Substitutions in a nanobody against the GrdX protein of an unclassified Aminobacterium

The most distinctive feature of this site is an aspartate on a target helix with an arginine close by, two opposite charges in a largely greasy surface. The target is GrdX protein from an unclassified Aminobacterium, and the sequence shown may be one domain of it. The binder is a nanobody, numbered sequentially along the chain rather than by an antibody scheme. All structures are computed, and each reported effect rests on how a structure prediction model rates the interface; nothing here is measured.

Target sequence: MRILSNNPRVISAFSQAESIKGSASLVLEFARKYIHVGFVLFAHPLAGNARLCRNPYRSVVLDGPQNEVCARSVLWIDDAIERLSRGQFDSDIAKQDDYSFIDYDLLLSTIRLNIT
Starting binder sequence: QVQLVESGGGSVQAGGSLRLSCAASGNVRTVLMMGWFRQGPGKEREGVASINTLEGKTYYTDSVKGRFTISQDNAKNTIYLQMNSLKPEDTAMYFCAGGLKYTNGFLTLSDVDYWGRGTQVTVSS

The charged pair is Asp105 and Arg112 of the target. Around it lie target residues Phe14, Leu108, Ile111 and Ile115, with Met1 and Ala13 at one side. In the starting design, binder Arg29 (CDR1) forms a salt bridge with Asp105 and a hydrogen bond to Ser109, and its backbone hydrogen-bonds to Arg112, whose like charge is close. Binder Leu32 (CDR1) rests on Phe14 and Leu108, Leu54 (CDR2) on Phe14, Ile111 and Arg112, and Glu55 (CDR2) on Ile115. Binder Tyr102 (CDR3) covers Met1 and Phe14 and pairs with Ala13, backbone to backbone. Each candidate below is compared with the working design, which is the best found up to that point.

Candidate 1. Variant Thr30Trp/Leu54Val on the binder: predicted affinity is decreased relative to the working design, which stays unchanged. Thr30, in CDR1, makes only slight contact with target Tyr104, while Leu54 sits on Phe14, Ile111 and Arg112. The model does not place either new side chain reliably. Valine is smaller than leucine and may fill the greasy contact less well, but the two substitutions cannot be separated here.

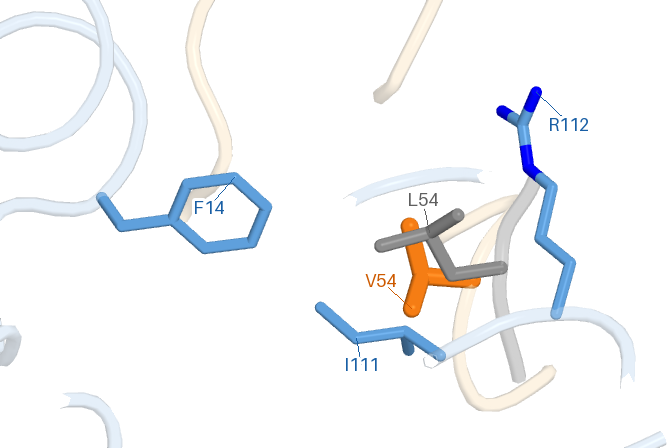
Close-up of Leu54Val with target residues Phe14, Ile111 and Arg112; the old side chain is gray, the new one orange and the target's residues blue. Dashes in these pictures mark polar contacts in a single prediction; only those that persist from model to model count as bonds in the text.

Candidate 2. Upon Arg29Leu/Leu54Ile, the complex with the target is predicted to form less readily, and the working design is kept. Arg29 holds the salt bridge with target Asp105 and the hydrogen bond to Ser109. Leucine has no charge or polar group to replace them, which probably counts against it. Isoleucine at 54 changes a second contact at the same time, so the blame stays shared.

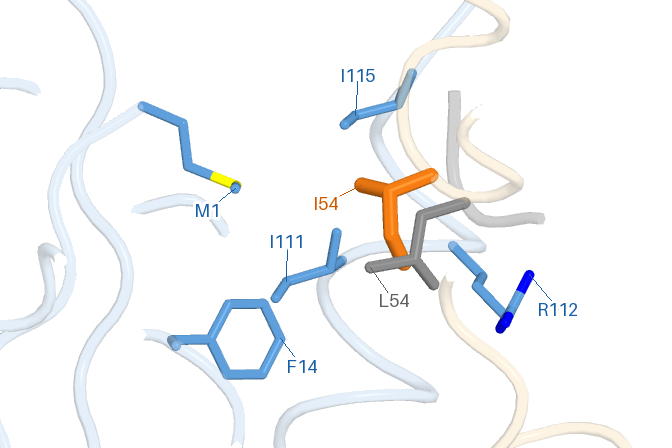
Close-up of Leu54Ile with target residues Met1, Phe14, Ile111, Arg112 and Ile115.

Candidate 3. With Glu55Gly in place, predicted binding falls, and the substitution is not carried forward. Glu55, in CDR2, lies against target Ile115 in the working design. Glycine has no side chain with which to cover that residue, a likely reason for the loss. As the only change made, it bears the whole effect.

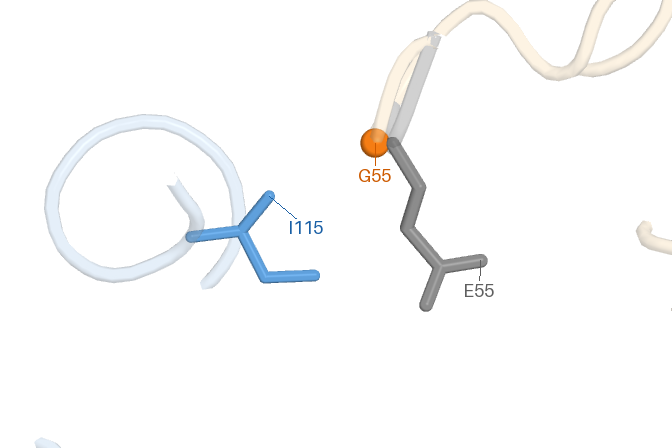
Close-up of Glu55Gly with target residue Ile115.

Candidate 4. Variant Thr30Ile on the binder: predicted affinity is increased relative to the working design, and isoleucine at 30 is carried forward. The threonine has little contact with target Tyr104, whereas the isoleucine rests firmly against it. A larger, fully nonpolar side chain plausibly suits this aromatic neighbor better. The substitution stands alone, so the gain is its own.

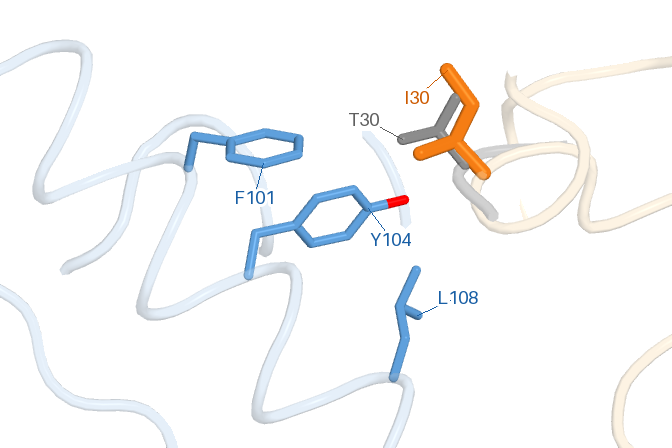
Close-up of Thr30Ile with target residues Phe101, Tyr104 and Leu108.

Candidate 5. Upon Leu54Trp, the complex is predicted to form far less readily, and the working design, now with Ile30, is kept. Leu54 touches target Phe14, Ile111 and Arg112. Tryptophan is also greasy but much bulkier, and may be too large for the space leucine occupies. Its modelled position is too uncertain to show which contacts survive.

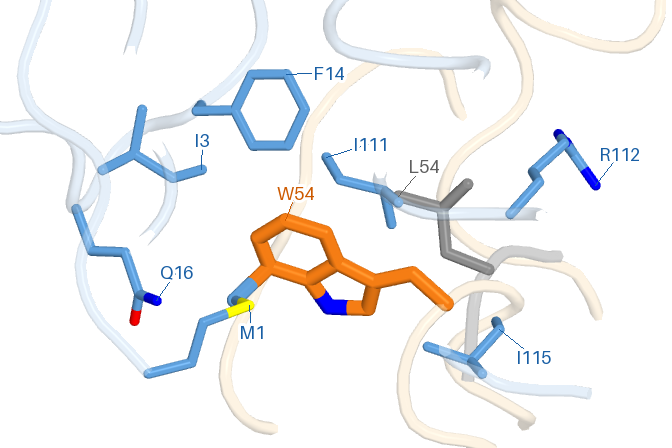
Close-up of Leu54Trp with target residues Met1, Ile3, Phe14, Gln16, Ile111, Arg112 and Ile115.

Candidate 6. With Tyr102Trp in place, predicted binding falls sharply, and the tyrosine stays. Tyr102, in CDR3, covers target Met1 and Phe14 while its backbone pairs with that of Ala13. Tryptophan keeps the aromatic character, so aromaticity alone does not seem to be enough; its greater size may be the difficulty. No trustworthy placement is available to test that idea.

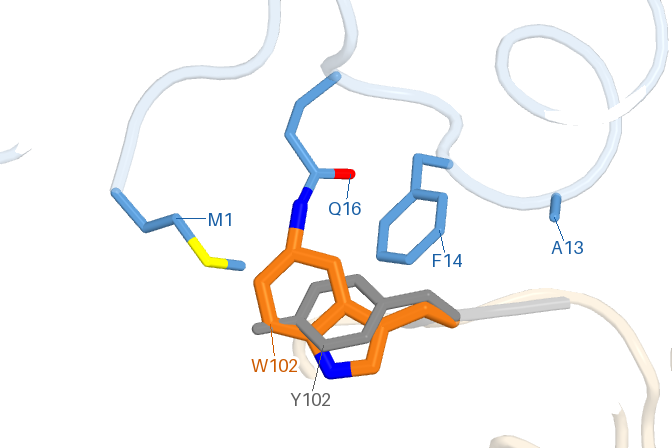
Close-up of Tyr102Trp with target residues Met1, Ala13, Phe14 and Gln16.

Candidate 7. Variant Ile30Ser/Leu54Ile on the binder: predicted affinity is strongly decreased relative to the working design, which does not change. Ile30 rests on target Tyr104, and Leu54 on Phe14, Ile111 and Arg112. Serine is small and polar, so it probably gives up the nonpolar contact at position 30. How much of the drop belongs to isoleucine at 54 is unresolved.

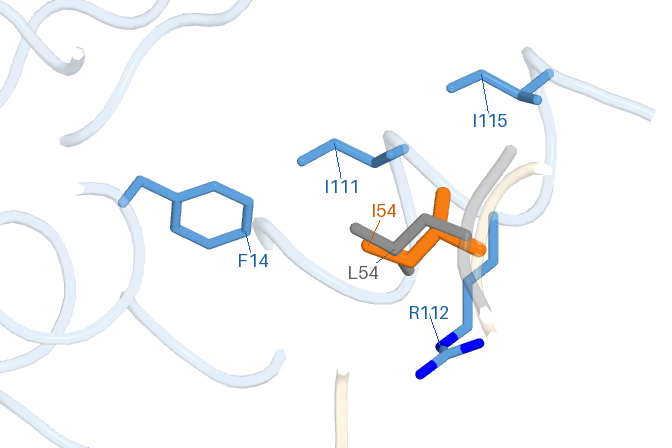
Close-up of Leu54Ile with target residues Phe14, Ile111, Arg112 and Ile115.

Candidate 8. Upon Leu100Ile/Tyr102Arg, the complex is predicted to form far less readily, and neither substitution is kept. Leu100, in CDR3, only grazes target Ala13 and Tyr104, while Tyr102 has the broader contact with Met1 and Phe14. Arginine brings a positive charge to this greasy spot, a plausible cost. The pair was not split, however, and the new contacts are not dependable.

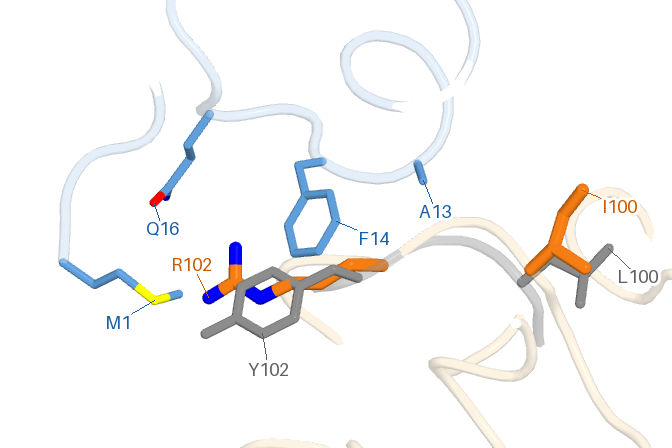
Close-up of Leu100Ile/Tyr102Arg with target residues Met1, Ala13, Phe14 and Gln16.

Candidate 9. With Leu54Ile/Leu100Pro in place, predicted binding falls, and the working design stands. Leu54 has the larger role, against target Phe14, Ile111 and Arg112; Leu100 has slight contact with Ala13 and Tyr104. Isoleucine is as greasy as leucine but differently branched, and may fit less well. Proline could equally be responsible, since it restricts the backbone of the loop.

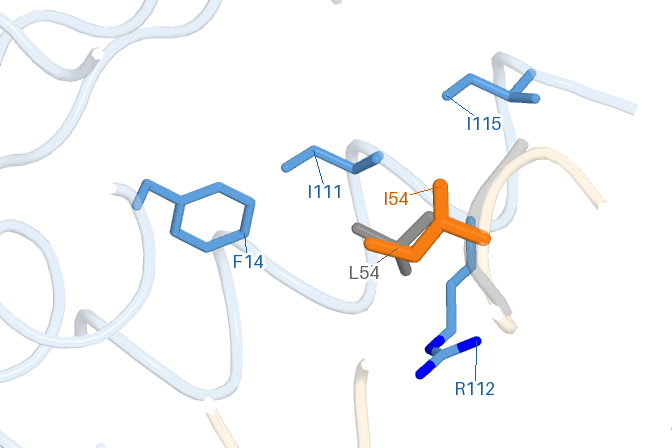
Close-up of Leu54Ile with target residues Phe14, Ile111, Arg112 and Ile115.

Candidate 10. Variant Leu54Ile/Tyr102Ile on the binder: predicted affinity is decreased relative to the working design, and both original residues remain. The two positions meet at target Phe14, which Leu54 and Tyr102 both touch. Isoleucine at 102 is nonpolar but lacks the aromatic ring, which may weaken the cover over Met1 and Phe14. The separate shares of the two changes are unknown.

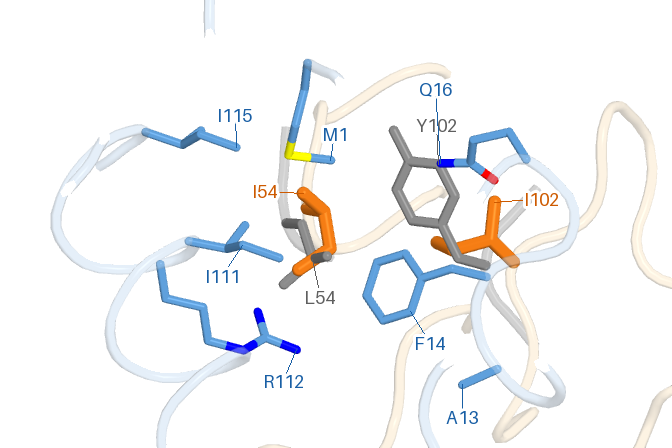
Close-up of Leu54Ile/Tyr102Ile with target residues Met1, Ala13, Phe14, Gln16, Ile111, Arg112 and Ile115.

Candidate 11. Upon Tyr102Ile/Asn104Asp, the complex is predicted to form far less readily, and the working design is retained. Besides the Tyr102 contacts with target Met1, Phe14 and Ala13, this candidate alters Asn104, a CDR3 residue hydrogen-bonded to Gln16. Aspartate adds a negative charge there, which may disturb that bond. With no clear view of the new interface, the loss cannot be divided between them.

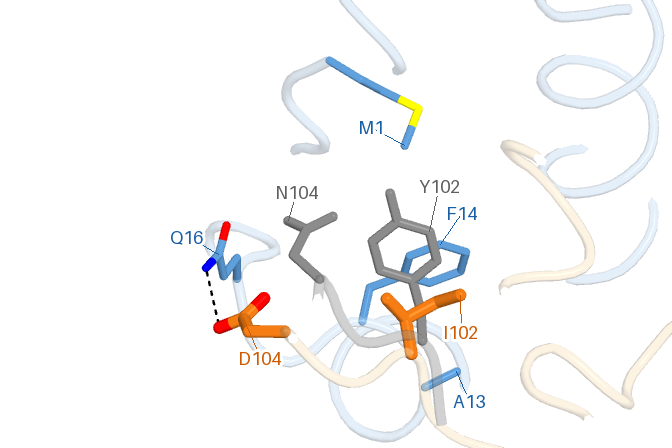
Close-up of Tyr102Ile/Asn104Asp with target residues Met1, Ala13, Phe14 and Gln16.

Candidate 12. With Arg29His/Glu55Ile in place, predicted binding falls sharply, and both substitutions are dropped. In the working design Arg29 holds target Asp105 by a salt bridge and a hydrogen bond to its backbone, and also bonds to Ser109. Glu55 covers Ile115. Histidine is shorter than arginine and may not keep all these links, but the change at 55 clouds the comparison.

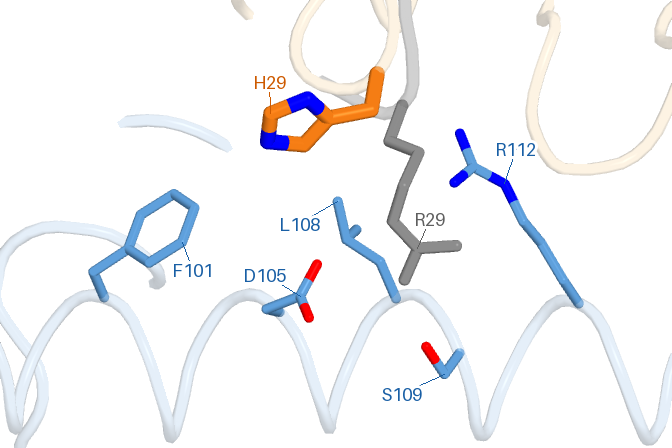
Close-up of Arg29His with target residues Phe101, Asp105, Leu108, Ser109 and Arg112.

Candidate 13. Variant Arg29Asn/Phe106Trp on the binder: predicted affinity is strongly increased relative to the working design, and both substitutions are carried forward. Asn29 gives up the salt bridge but hydrogen-bonds to target Asp105 and Arg112, touches Leu108 and keeps its backbone bond to Arg112. Binder Val31 and Thr53 also gain hydrogen bonds to Arg112. Removing a positive charge near Arg112 probably helps. Position 106 has no steady target contact before or after, so any share due to tryptophan is unexplained.

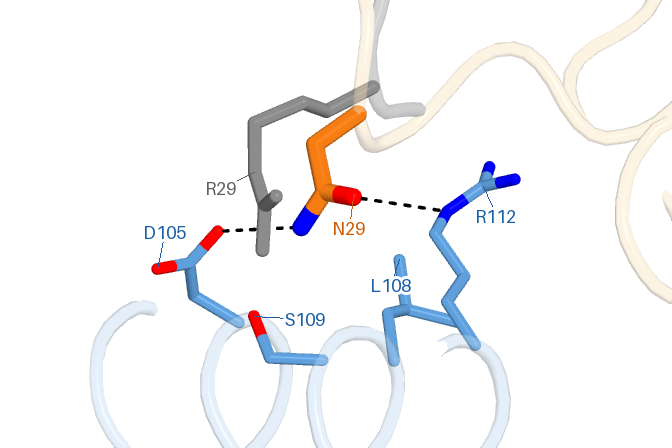
Close-up of Arg29Asn with target residues Asp105, Leu108, Ser109 and Arg112.

Candidate 14. Upon Leu54Val, the complex is predicted to form far less readily, and leucine stays in the working design, which now includes Asn29 and Trp106. This time the valine is tested alone, so the loss belongs to it. Leu54 still rests on target Phe14, Ile111 and Arg112, and the smaller side chain probably covers them less fully.

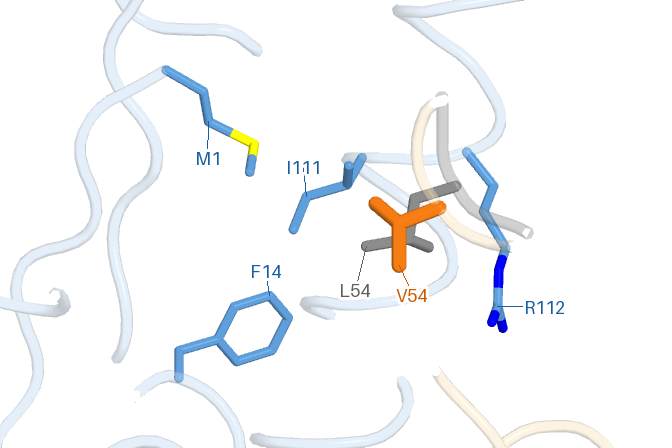
Close-up of Leu54Val with target residues Met1, Phe14, Ile111 and Arg112.

Candidate 15. With Asn27Tyr/Tyr102Met in place, predicted binding stays about level, and the working design is left as it was. Tyr27, in CDR1, now lies against target Phe101, which the asparagine scarcely reached. Met102 keeps the backbone pairing with Ala13 and the contact with Phe14 but loses Met1. A gain at one position may offset a loss at the other, though the pair does not show this directly.

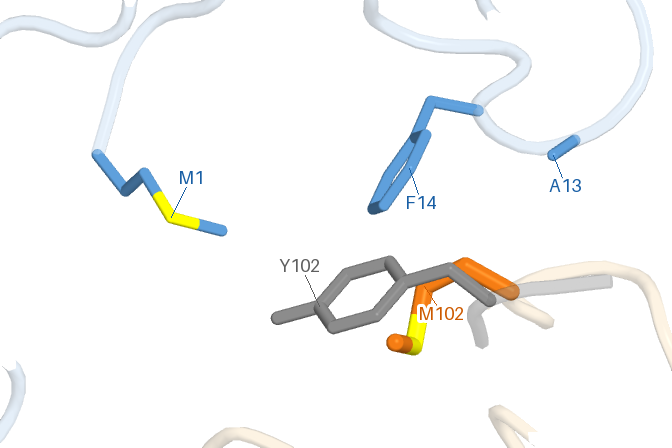
Close-up of Tyr102Met with target residues Met1, Ala13 and Phe14.

Candidate 16. Variant Gly105Ser/Ser110Lys on the binder: predicted affinity is increased relative to the working design, and both substitutions are carried forward. Neither CDR3 position has a steady target contact before or after. The one recorded gain is elsewhere, where the side chain of Asn29 adds a hydrogen bond to the backbone of target Asp105. The contacts do not explain how the two changes bring this about, or which of them matters.

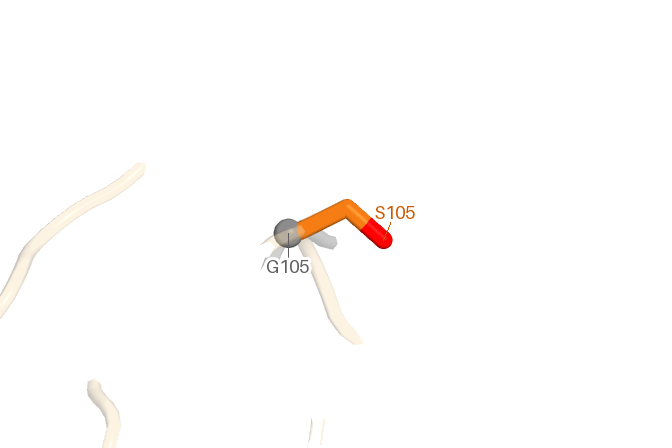
Close-up of Gly105Ser, with no target residue close enough to be drawn.

Candidate 17. Upon Asn29Arg, the complex is predicted to form far less readily, and asparagine is kept. Arginine regains the salt bridge with target Asp105 and the hydrogen bond to Ser109, yet the like charge near Arg112 returns. The hydrogen bonds from binder Val31 and Thr53 to Arg112 disappear. The salt bridge apparently does not repay these costs. Because this change is made alone, it shows that position 29 matters in its own right.

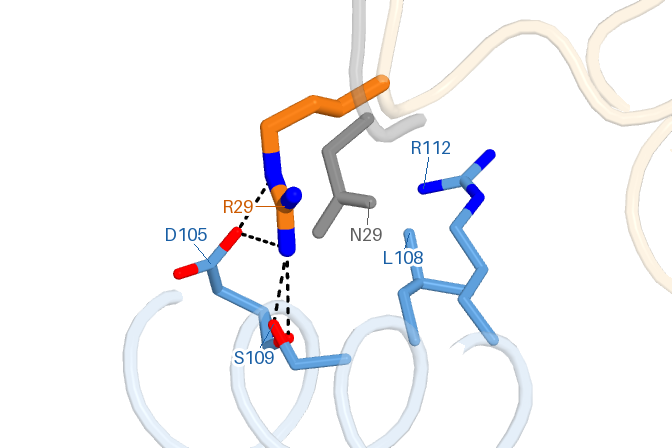
Close-up of Asn29Arg with target residues Asp105, Leu108, Ser109 and Arg112.

The overall best is candidate 16, which carries Arg29Asn, Thr30Ile, Gly105Ser, Phe106Trp and Ser110Lys. It is predicted to bind far better than the starting design, with a confidently modelled interface.

Final binder sequence: QVQLVESGGGSVQAGGSLRLSCAASGNVNIVLMMGWFRQGPGKEREGVASINTLEGKTYYTDSVKGRFTISQDNAKNTIYLQMNSLKPEDTAMYFCAGGLKYTNSWLTLKDVDYWGRGTQVTVSS

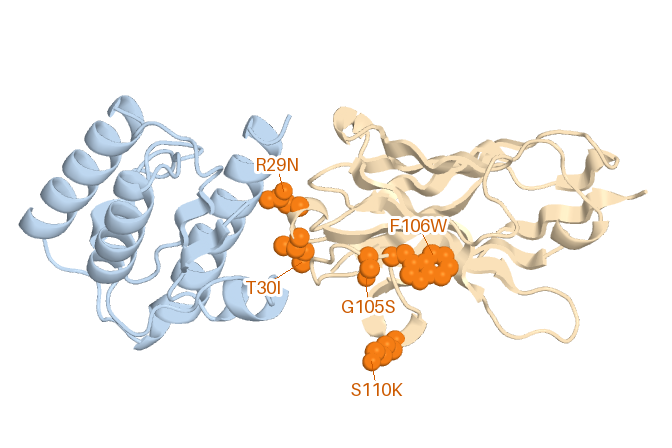
The whole final complex, with the target pale blue, the binder pale orange and the side chains that differ from the start shown as orange spheres.

What this target wants from a binder, as far as the predictions favor anything, is a neutral polar group beside its charged pair and well-fitted greasy side chains around it. At binder position 29, asparagine serves Asp105 and Arg112 together, and arginine is the residue to avoid; leucine and histidine also fare poorly, but only in pairs. Position 30 favors isoleucine against Tyr104 and Leu108. Position 54 favors leucine over Phe14, Ile111 and Arg112: valine and tryptophan each lose heavily alone, while isoleucine was seen only in losing pairs.

Position 55 needs a side chain over Ile115, and glutamate is better than glycine there. Position 102 favors tyrosine on Met1 and Phe14. Tryptophan is a poor choice, arginine and isoleucine appear only in losing pairs, and methionine holds level only alongside Asn27Tyr. Leu32, reaching Phe14 and Leu108, and the hydrogen bonds of Val31 and Thr53 to Arg112 are worth preserving, though none of these residues was varied. The changes at 105, 106 and 110 accompany predicted gains without touching the target, so they are better treated as open questions than as rules.